# Mutating a minibinder against Chlamydia HPr

The target is the phosphocarrier protein HPr from Chlamydia: MSGGNDSVLHRPVEAPLMEDGELSAVFTIRNSSGIHVRPAGTIVKLFEGEECEATLTYLGKTVNARSVMSILMLGASYNGEVAVHIKGPSASRVMQKLSEVFNSGFGEL

The starting design is an 85-residue minibinder: PPPDPDDEDNRLTAQVIIEMHAKFKDNKKKLRKLIRRVFRSVPDLEEFKRLISSDDYIRKIAKEQGYSEELTEEFIKFLKEFLSQ

Here is the predicted structure of the unmutated complex.
Amino acid sequence: MSGGNDSVLHRPVEAPLMEDGELSAVFTIRNSSGIHVRPAGTIVKLFEGEECEATLTYLGKTVNARSVMSILMLGASYNGEVAVHIKGPSASRVMQKLSEVFNSGFGEL
Amino acid sequence: PPPDPDDEDNRLTAQVIIEMHAKFKDNKKKLRKLIRRVFRSVPDLEEFKRLISSDDYIRKIAKEQGYSEELTEEFIKFLKEFLSQ
């Protein structure tokens, strides 16, 4: 009856176990220009109106995913790997959209 | 279509450098380094420079971002000095 890391007797109704709660994924940058202003803007737009906390990590530097300027300061380039961590009710939905934009090279392939 | 005069990538780029100025105006060395890095990623830098040389364009973008007139005029002054170097 207990979920994996769930040590409580059962889930509260308002906090579903594991569903849209916290997700991590690693994406490869497929577009030759890397994460310049337009891709950074695309990423930020995916979080607009979404209830979640999100970070991007590149080469050991972690930034808030809701700031175009912060994302640009990562300096993430072609063939680099960006780790994304999303926590909140929207995590699964936003992660799926992020996968789509990363895999399409932000439309720059 | 209306977006063509204000190419979306150029608009976003202008928004970013205005934000950089607002956050780093007291550290001009870092601010110039960040803006130069942004400029390296602009596909047509000369076109972009002509666009942001328009004070009215900058005032429009900054107003849309919610920046005060005072901050906006400080940026315009900074930008003119930056572009002249």

The site on HPr is largely hydrophobic. Its helices supply Val37, Gly41, Val68, Met69, Leu72 and Met73, along with the charged Arg38, while Ser33 and His36 sit in an adjoining loop. The starting binder meets this surface mostly through helix 1, with help from helix 2. All structures and outcomes here are computed predictions, and none has been measured at the bench.

## Trial 1: Glu8 to Pro and Phe75 to Val

Binder Glu8, in helix 1, becomes Pro, and Phe75, in helix 5, becomes Val. Neither original residue makes a lasting contact with HPr. Together the mutations are predicted to stabilize the complex, and both enter the working design, the best so far and the base for each new trial. The new residues also stay off the target, so contacts do not explain the gain, and neither can be credited alone.

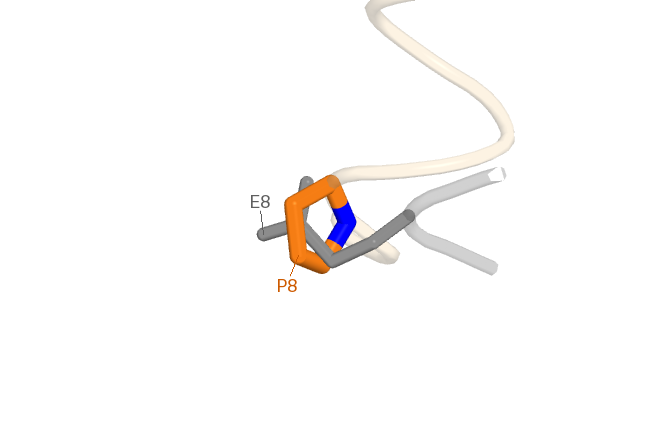
Glu8 to Pro, with the old side chain gray and the new one orange; target residues, blue in close-ups, are too distant to appear here. Only one of the repeated predictions is pictured each time, with dashes for its possible hydrogen bonds; some don't hold up in repeat predictions, and the text doesn't count them.

## Trial 2: Asp9 to Leu and Arg40 to Ile

Asp9 in binder helix 1 rests against target Arg38, while Arg40 in helix 2 has no regular partner on HPr. With Leu and Ile in their places, predicted affinity is lower, and the pair is dropped. Leu9 reaches target Val37 as well as Arg38, and Ile40 stays out of the interface. Target Val37 also gains binder Thr13 but loses binder Val38. This trial alone cannot say which mutation is responsible.

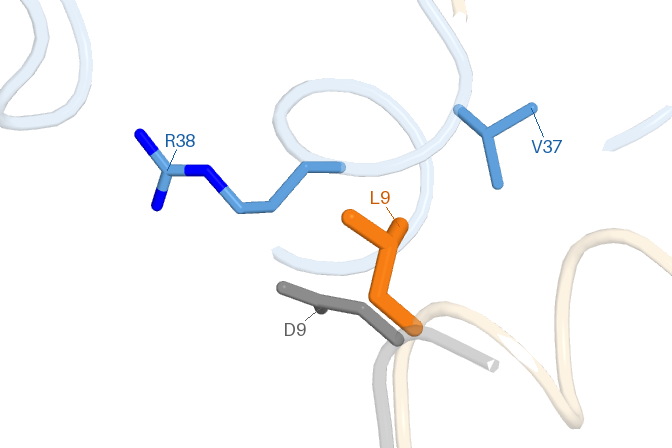
Asp9 to Leu, beside target Val37 and Arg38.

## Trial 3: Ser41 to Tyr

Ser41, in binder helix 2, touches target His36. Replacing it with Tyr is predicted to stabilize the complex, so Tyr41 joins the working design. It keeps the His36 contact and extends to target Ser33. The aromatic ring probably covers a stretch of the loop that serine is too short to span.

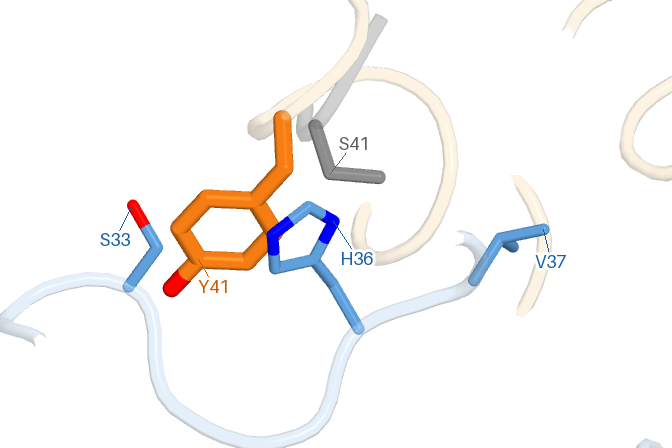
Ser41 to Tyr, with target Ser33, His36 and Val37.

## Trial 4: Thr13 to Val

Binder Thr13, in helix 1, only grazes target Val37, and Val swaps its hydroxyl for a methyl. Predicted affinity is much lower, and Thr stays. Val13 does settle against Val37, and binder Arg37 picks up target Met73, so the contacts do not account for the loss. The hydroxyl may matter in a way they do not reveal.

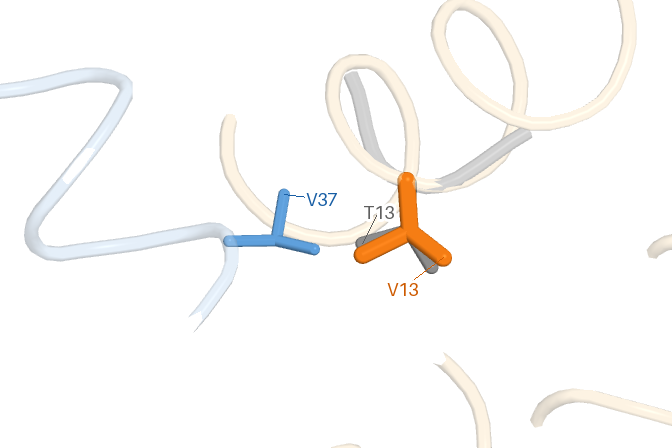
Thr13 to Val, next to target Val37.

## Trial 5: Met20 to Ile

Met20 in binder helix 1 lies against target Met69. Ile here is predicted to destabilize the complex strongly and is not kept. It still touches Met69, which suggests a problem of shape: a side chain branched near the backbone may fit less well than flexible methionine.

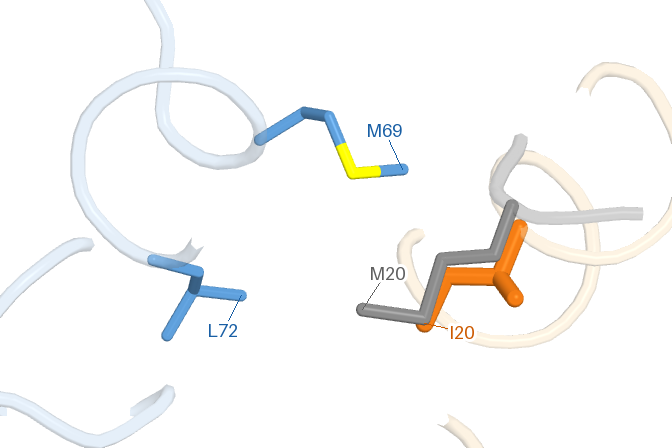
Met20 to Ile, with target Met69 and Leu72.

## Trial 6: Asp6 to Glu

Asp6 sits in a binder loop with no consistent contact to HPr. Lengthening it to Glu leaves predicted affinity about the same, and the working design keeps Asp. Glu6 finds no partner either, as one might expect of a conservative change outside the interface.

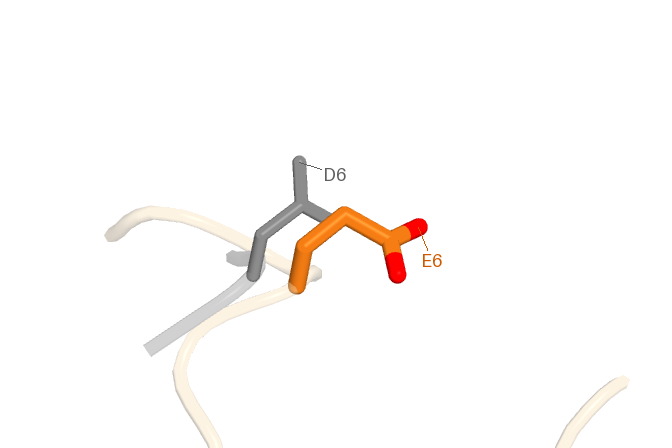
Asp6 to Glu, with no target residue near enough to draw.

## Trial 7: Phe24 to Met

In the working design, Phe24 of helix 1 leans on target Met73. With Met in its place, predicted affinity is far lower, so Phe remains. Met24 has no stable hold on HPr, and binder Tyr41 loses target His36. A new salt bridge from binder Asp9 to target Arg38 and a contact from binder Val38 to target Leu72 do not compensate. The ring seems to help seat this end of the helix.

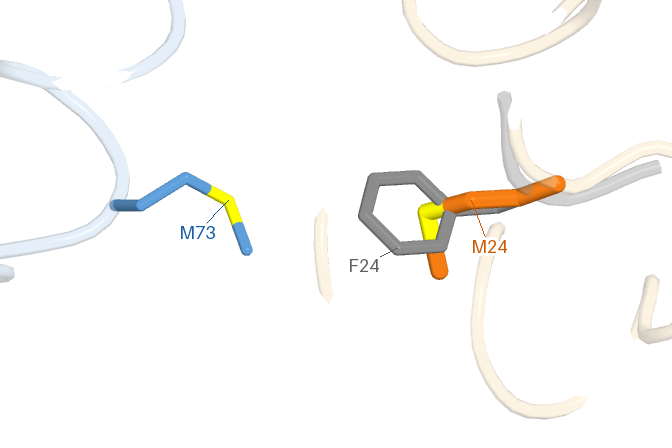
Phe24 to Met, near target Met73.

## Trial 8: Thr13 to Tyr

Binder Thr13, at the fringe of target Val37, now becomes the much larger Tyr. The mutation is predicted to destabilize the complex and is set aside. Tyr13 meets Val37, binder Asp9 forms a salt bridge with target Arg38, and binder Leu12 and Val38 reach target Gly41 and Leu72, respectively. As with Val13, added contacts bring no predicted benefit, and the preference for Thr remains unexplained.

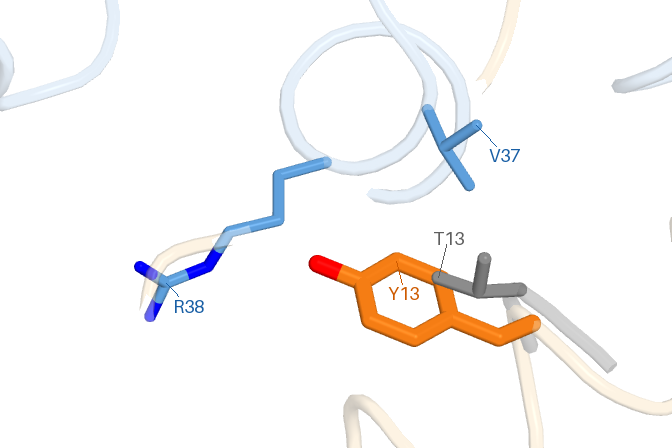
Thr13 to Tyr, alongside target Val37 and Arg38.

## Trial 9: Val38 to Trp

Val38 in binder helix 2 sits against target Val37. Trp at this position lowers predicted affinity sharply, and Val is retained. The variant cannot be placed on HPr with confidence, so there are no new contacts to interpret. The indole is plausibly too large for the available space.

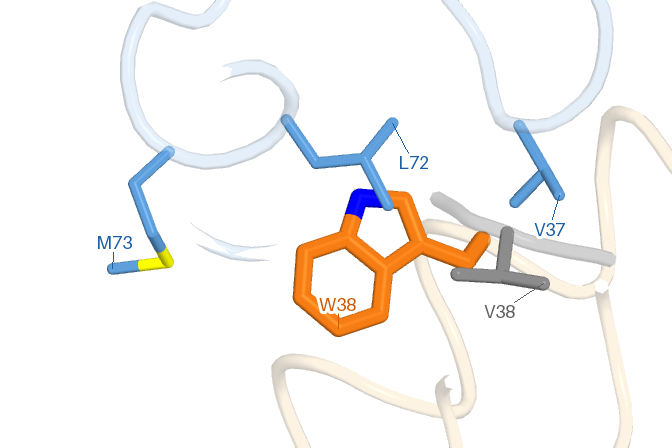
Val38 to Trp, with target Val37, Leu72 and Met73.

## Trial 10: Asp9 to Leu

Binder Asp9, still resting on target Arg38, changes to Leu, this time alone. Predicted affinity is higher, and Leu9 is carried forward. It touches both target Val37 and Arg38, probably extending the hydrophobic face over the valine and the aliphatic stem of the arginine. This points to Arg40 to Ile as the liability in trial 2, although the working design has also acquired Tyr41 since then.

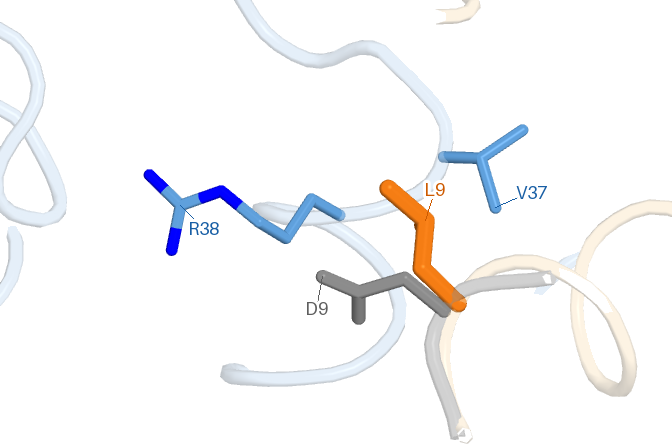
Asp9 to Leu, shown with target Val37 and Arg38.

## Trial 11: His21 to Tyr

His21 belongs to binder helix 1 but does not reliably engage HPr. Changing it to Tyr has essentially no effect on the predicted stability of the complex, and His stays. Tyr21 is equally uninvolved, so its larger ring apparently has nothing on the target to cover.

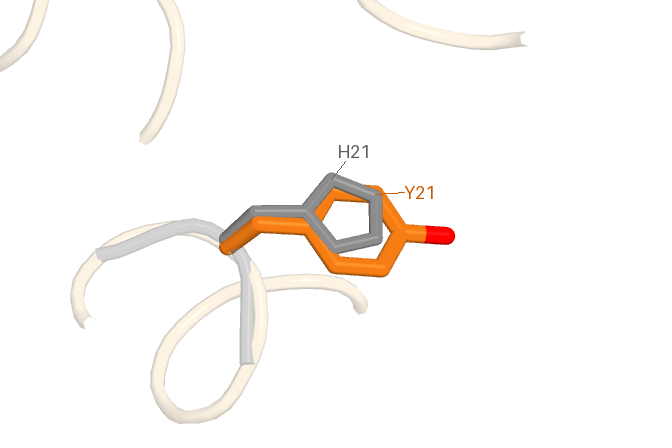
His21 to Tyr, with no target residue within drawing distance.

## Trial 12: Val38 to Leu

Binder Val38, in contact with target Val37, grows by one carbon to Leu. This is predicted to destabilize the complex and is not adopted. Leu38 still meets Val37, but binder Phe24 loses its contact with target Met69, and binder Arg37 loses a hydrogen bond to the backbone of target Leu72. Even modest extra bulk may shift the binder on the site.

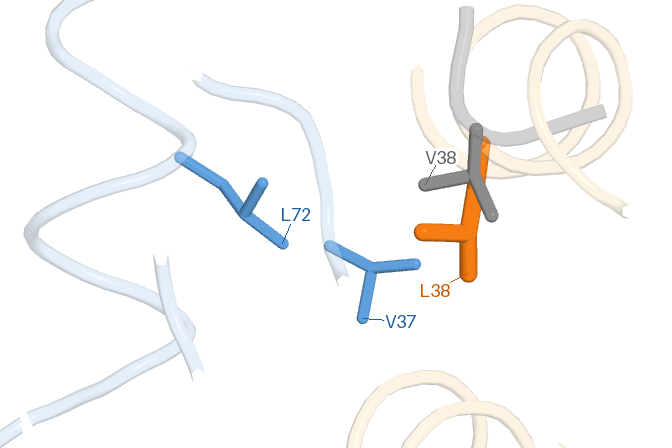
Val38 to Leu, beside target Val37 and Leu72.

## Trial 13: Glu19 to Trp and Arg37 to Tyr

Glu19 in binder helix 1 lies along target Met69, and Arg37 in binder helix 2 hydrogen-bonds to the backbone of target Leu72. When they become Trp and Tyr, predicted affinity is much lower, and neither mutation is kept. No reliable binding arrangement emerges. Losing the hydrogen bond or crowding the interface with rings could each contribute, but the two mutations cannot be separated.

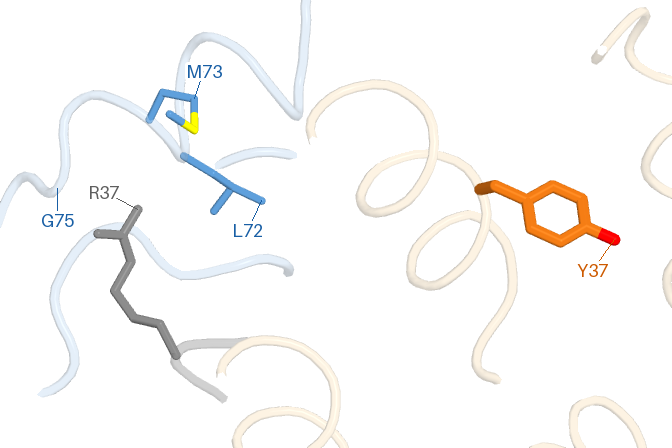
Arg37 to Tyr, with the variant superposed on the earlier design's pose, near target Leu72, Met73 and Gly75.

## Trial 14: Leu12 to Glu

Leu12 in binder helix 1 bridges target Val37 and Val68. Introducing Glu is predicted to destabilize the complex severely, so the working design is unchanged. Glu12 holds on to Val37 but loses Val68. A carboxylate here would likely shed water without finding a polar partner in return.

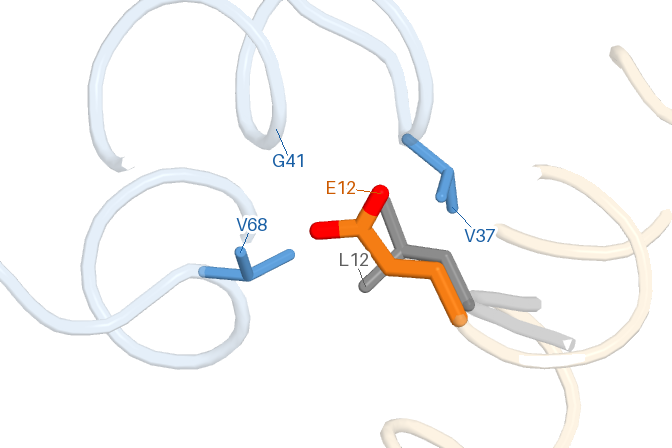
Leu12 to Glu, with target Val37, Gly41 and Val68.

## Trial 15: Tyr41 to His

Binder Tyr41, which spans target Ser33 and His36, is exchanged for the smaller ring of His. Predicted affinity falls a long way, and Tyr stays. His41 touches only Ser33. Binder Val38 moves from target Val37 to Leu72 as binder Phe39 takes up Val37, and the links from binder Phe24 to target Met69 and from binder Arg37 to the Leu72 backbone disappear. Tyrosine may therefore help position helix 2 as a whole.

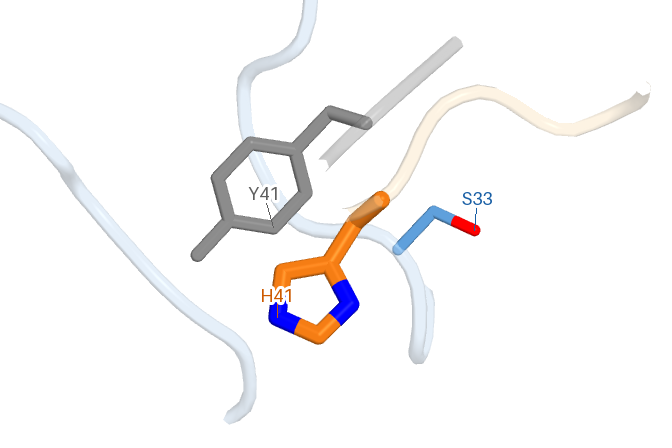
Tyr41 to His, with the old binder superposed on the new pose, beside target Ser33.

## Trial 16: Val38 to Tyr

Binder Val38, the neighbor of target Val37, is mutated to Tyr. The complex is predicted to be far less stable, and the mutation is discarded. As with Trp, the binder's placement becomes uncertain. Leu, Tyr and Trp together suggest a tight space, where a larger aliphatic group is costly and an aromatic ring much more so.

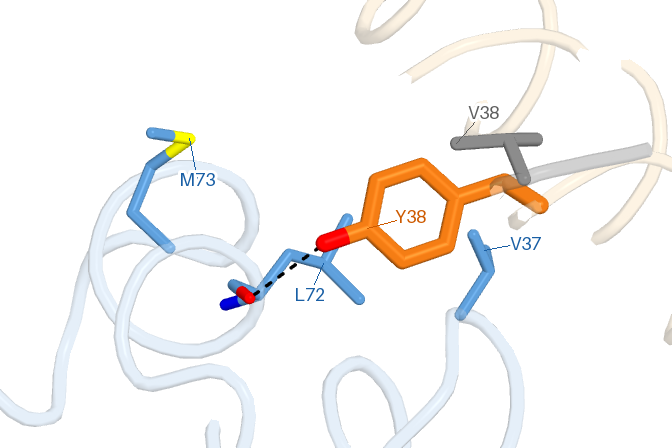
Val38 to Tyr, near target Val37, Leu72 and Met73.

## Trial 17: Tyr41 to Glu

Glu replaces binder Tyr41, whose ring lies across target Ser33 and His36. Predicted affinity is much lower, so the working design keeps Tyr. Glu41 hydrogen-bonds to Ser33 and still contacts His36, so reaching both residues is evidently not enough. Ser, His and Glu all fare worse than Tyr, which suggests that its broad aromatic surface is what counts.

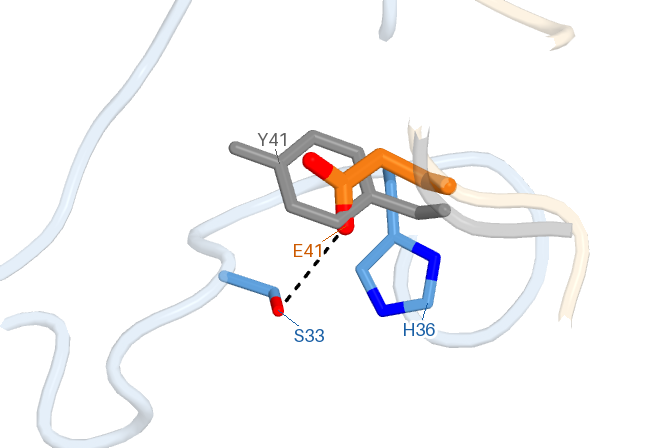
Tyr41 to Glu, with target Ser33 and His36.

## Trial 18: Leu12 to His

Binder Leu12, nestled against target Val37 and Val68, becomes His. This is predicted to destabilize the complex greatly, and Leu remains. The variant has no well-defined position on HPr. Taken with Glu12, the result suggests that these two valines need a nonpolar partner.

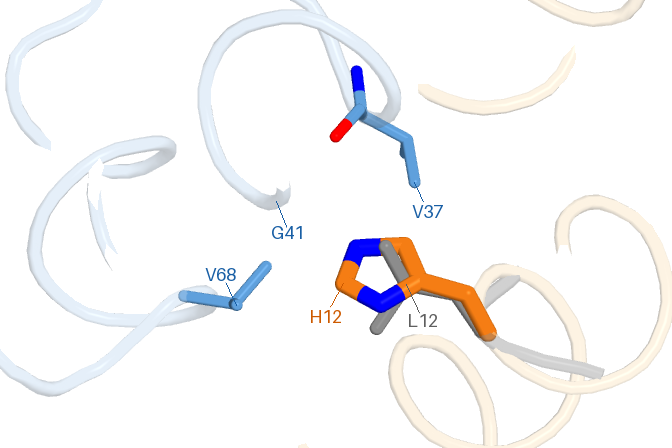
Leu12 to His, with the variant superposed on the earlier design's pose, near target Val37, Gly41 and Val68.

## The final design and what HPr wants from a binder

The best design overall is the working design from trial 10: PPPDPDDPLNRLTAQVIIEMHAKFKDNKKKLRKLIRRVFRYVPDLEEFKRLISSDDYIRKIAKEQGYSEELTEEVIKFLKEFLSQ

It carries Glu8 to Pro, Asp9 to Leu, Ser41 to Tyr and Phe75 to Val. Its predicted affinity is much higher than that of the starting design, and its interface is modelled with confidence.

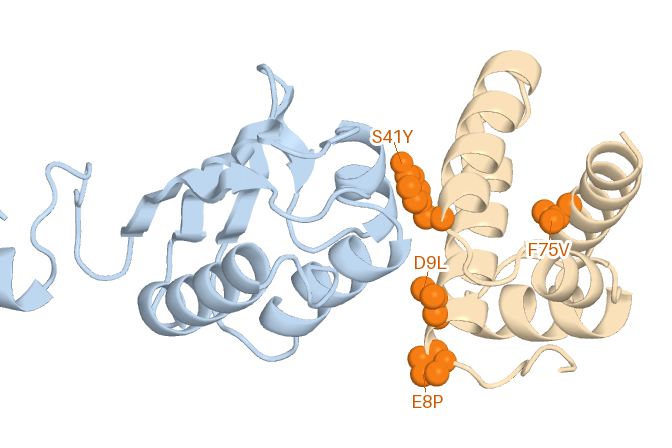
The whole final complex, with HPr pale blue, the binder pale orange and the side chains that differ from the start as orange spheres.

The predictions favor a hydrophobic stripe along binder helix 1. Leu9 covers target Val37 and Arg38, Leu12 bridges target Val37 and Val68, and Val16 meets target Val68 and Leu72. Farther along, flexible Met20 lies on target Met69, and aromatic Phe24 spans target Met69 and Met73. Binder Glu19 and Lys23 also flank Met69.

On binder helix 2, the predictions favor a small Val38 against target Val37 and a broad Tyr41 over target Ser33 and His36. Binder Leu34 contacts target Met73, and binder Arg37 hydrogen-bonds to the target's Leu72 backbone. These last two, like binder Val16, Glu19 and Lys23, are never varied alone, so their preferences remain open.

The predictions argue against polar or charged side chains at binder position 12, added bulk at 38, smaller polar residues at 41, and Val or Tyr in place of Thr13. Even swaps that look mild, Met20 to Ile and Phe24 to Met, carry large predicted costs. On this surface, the fit of each side chain appears to matter more than simply adding contacts.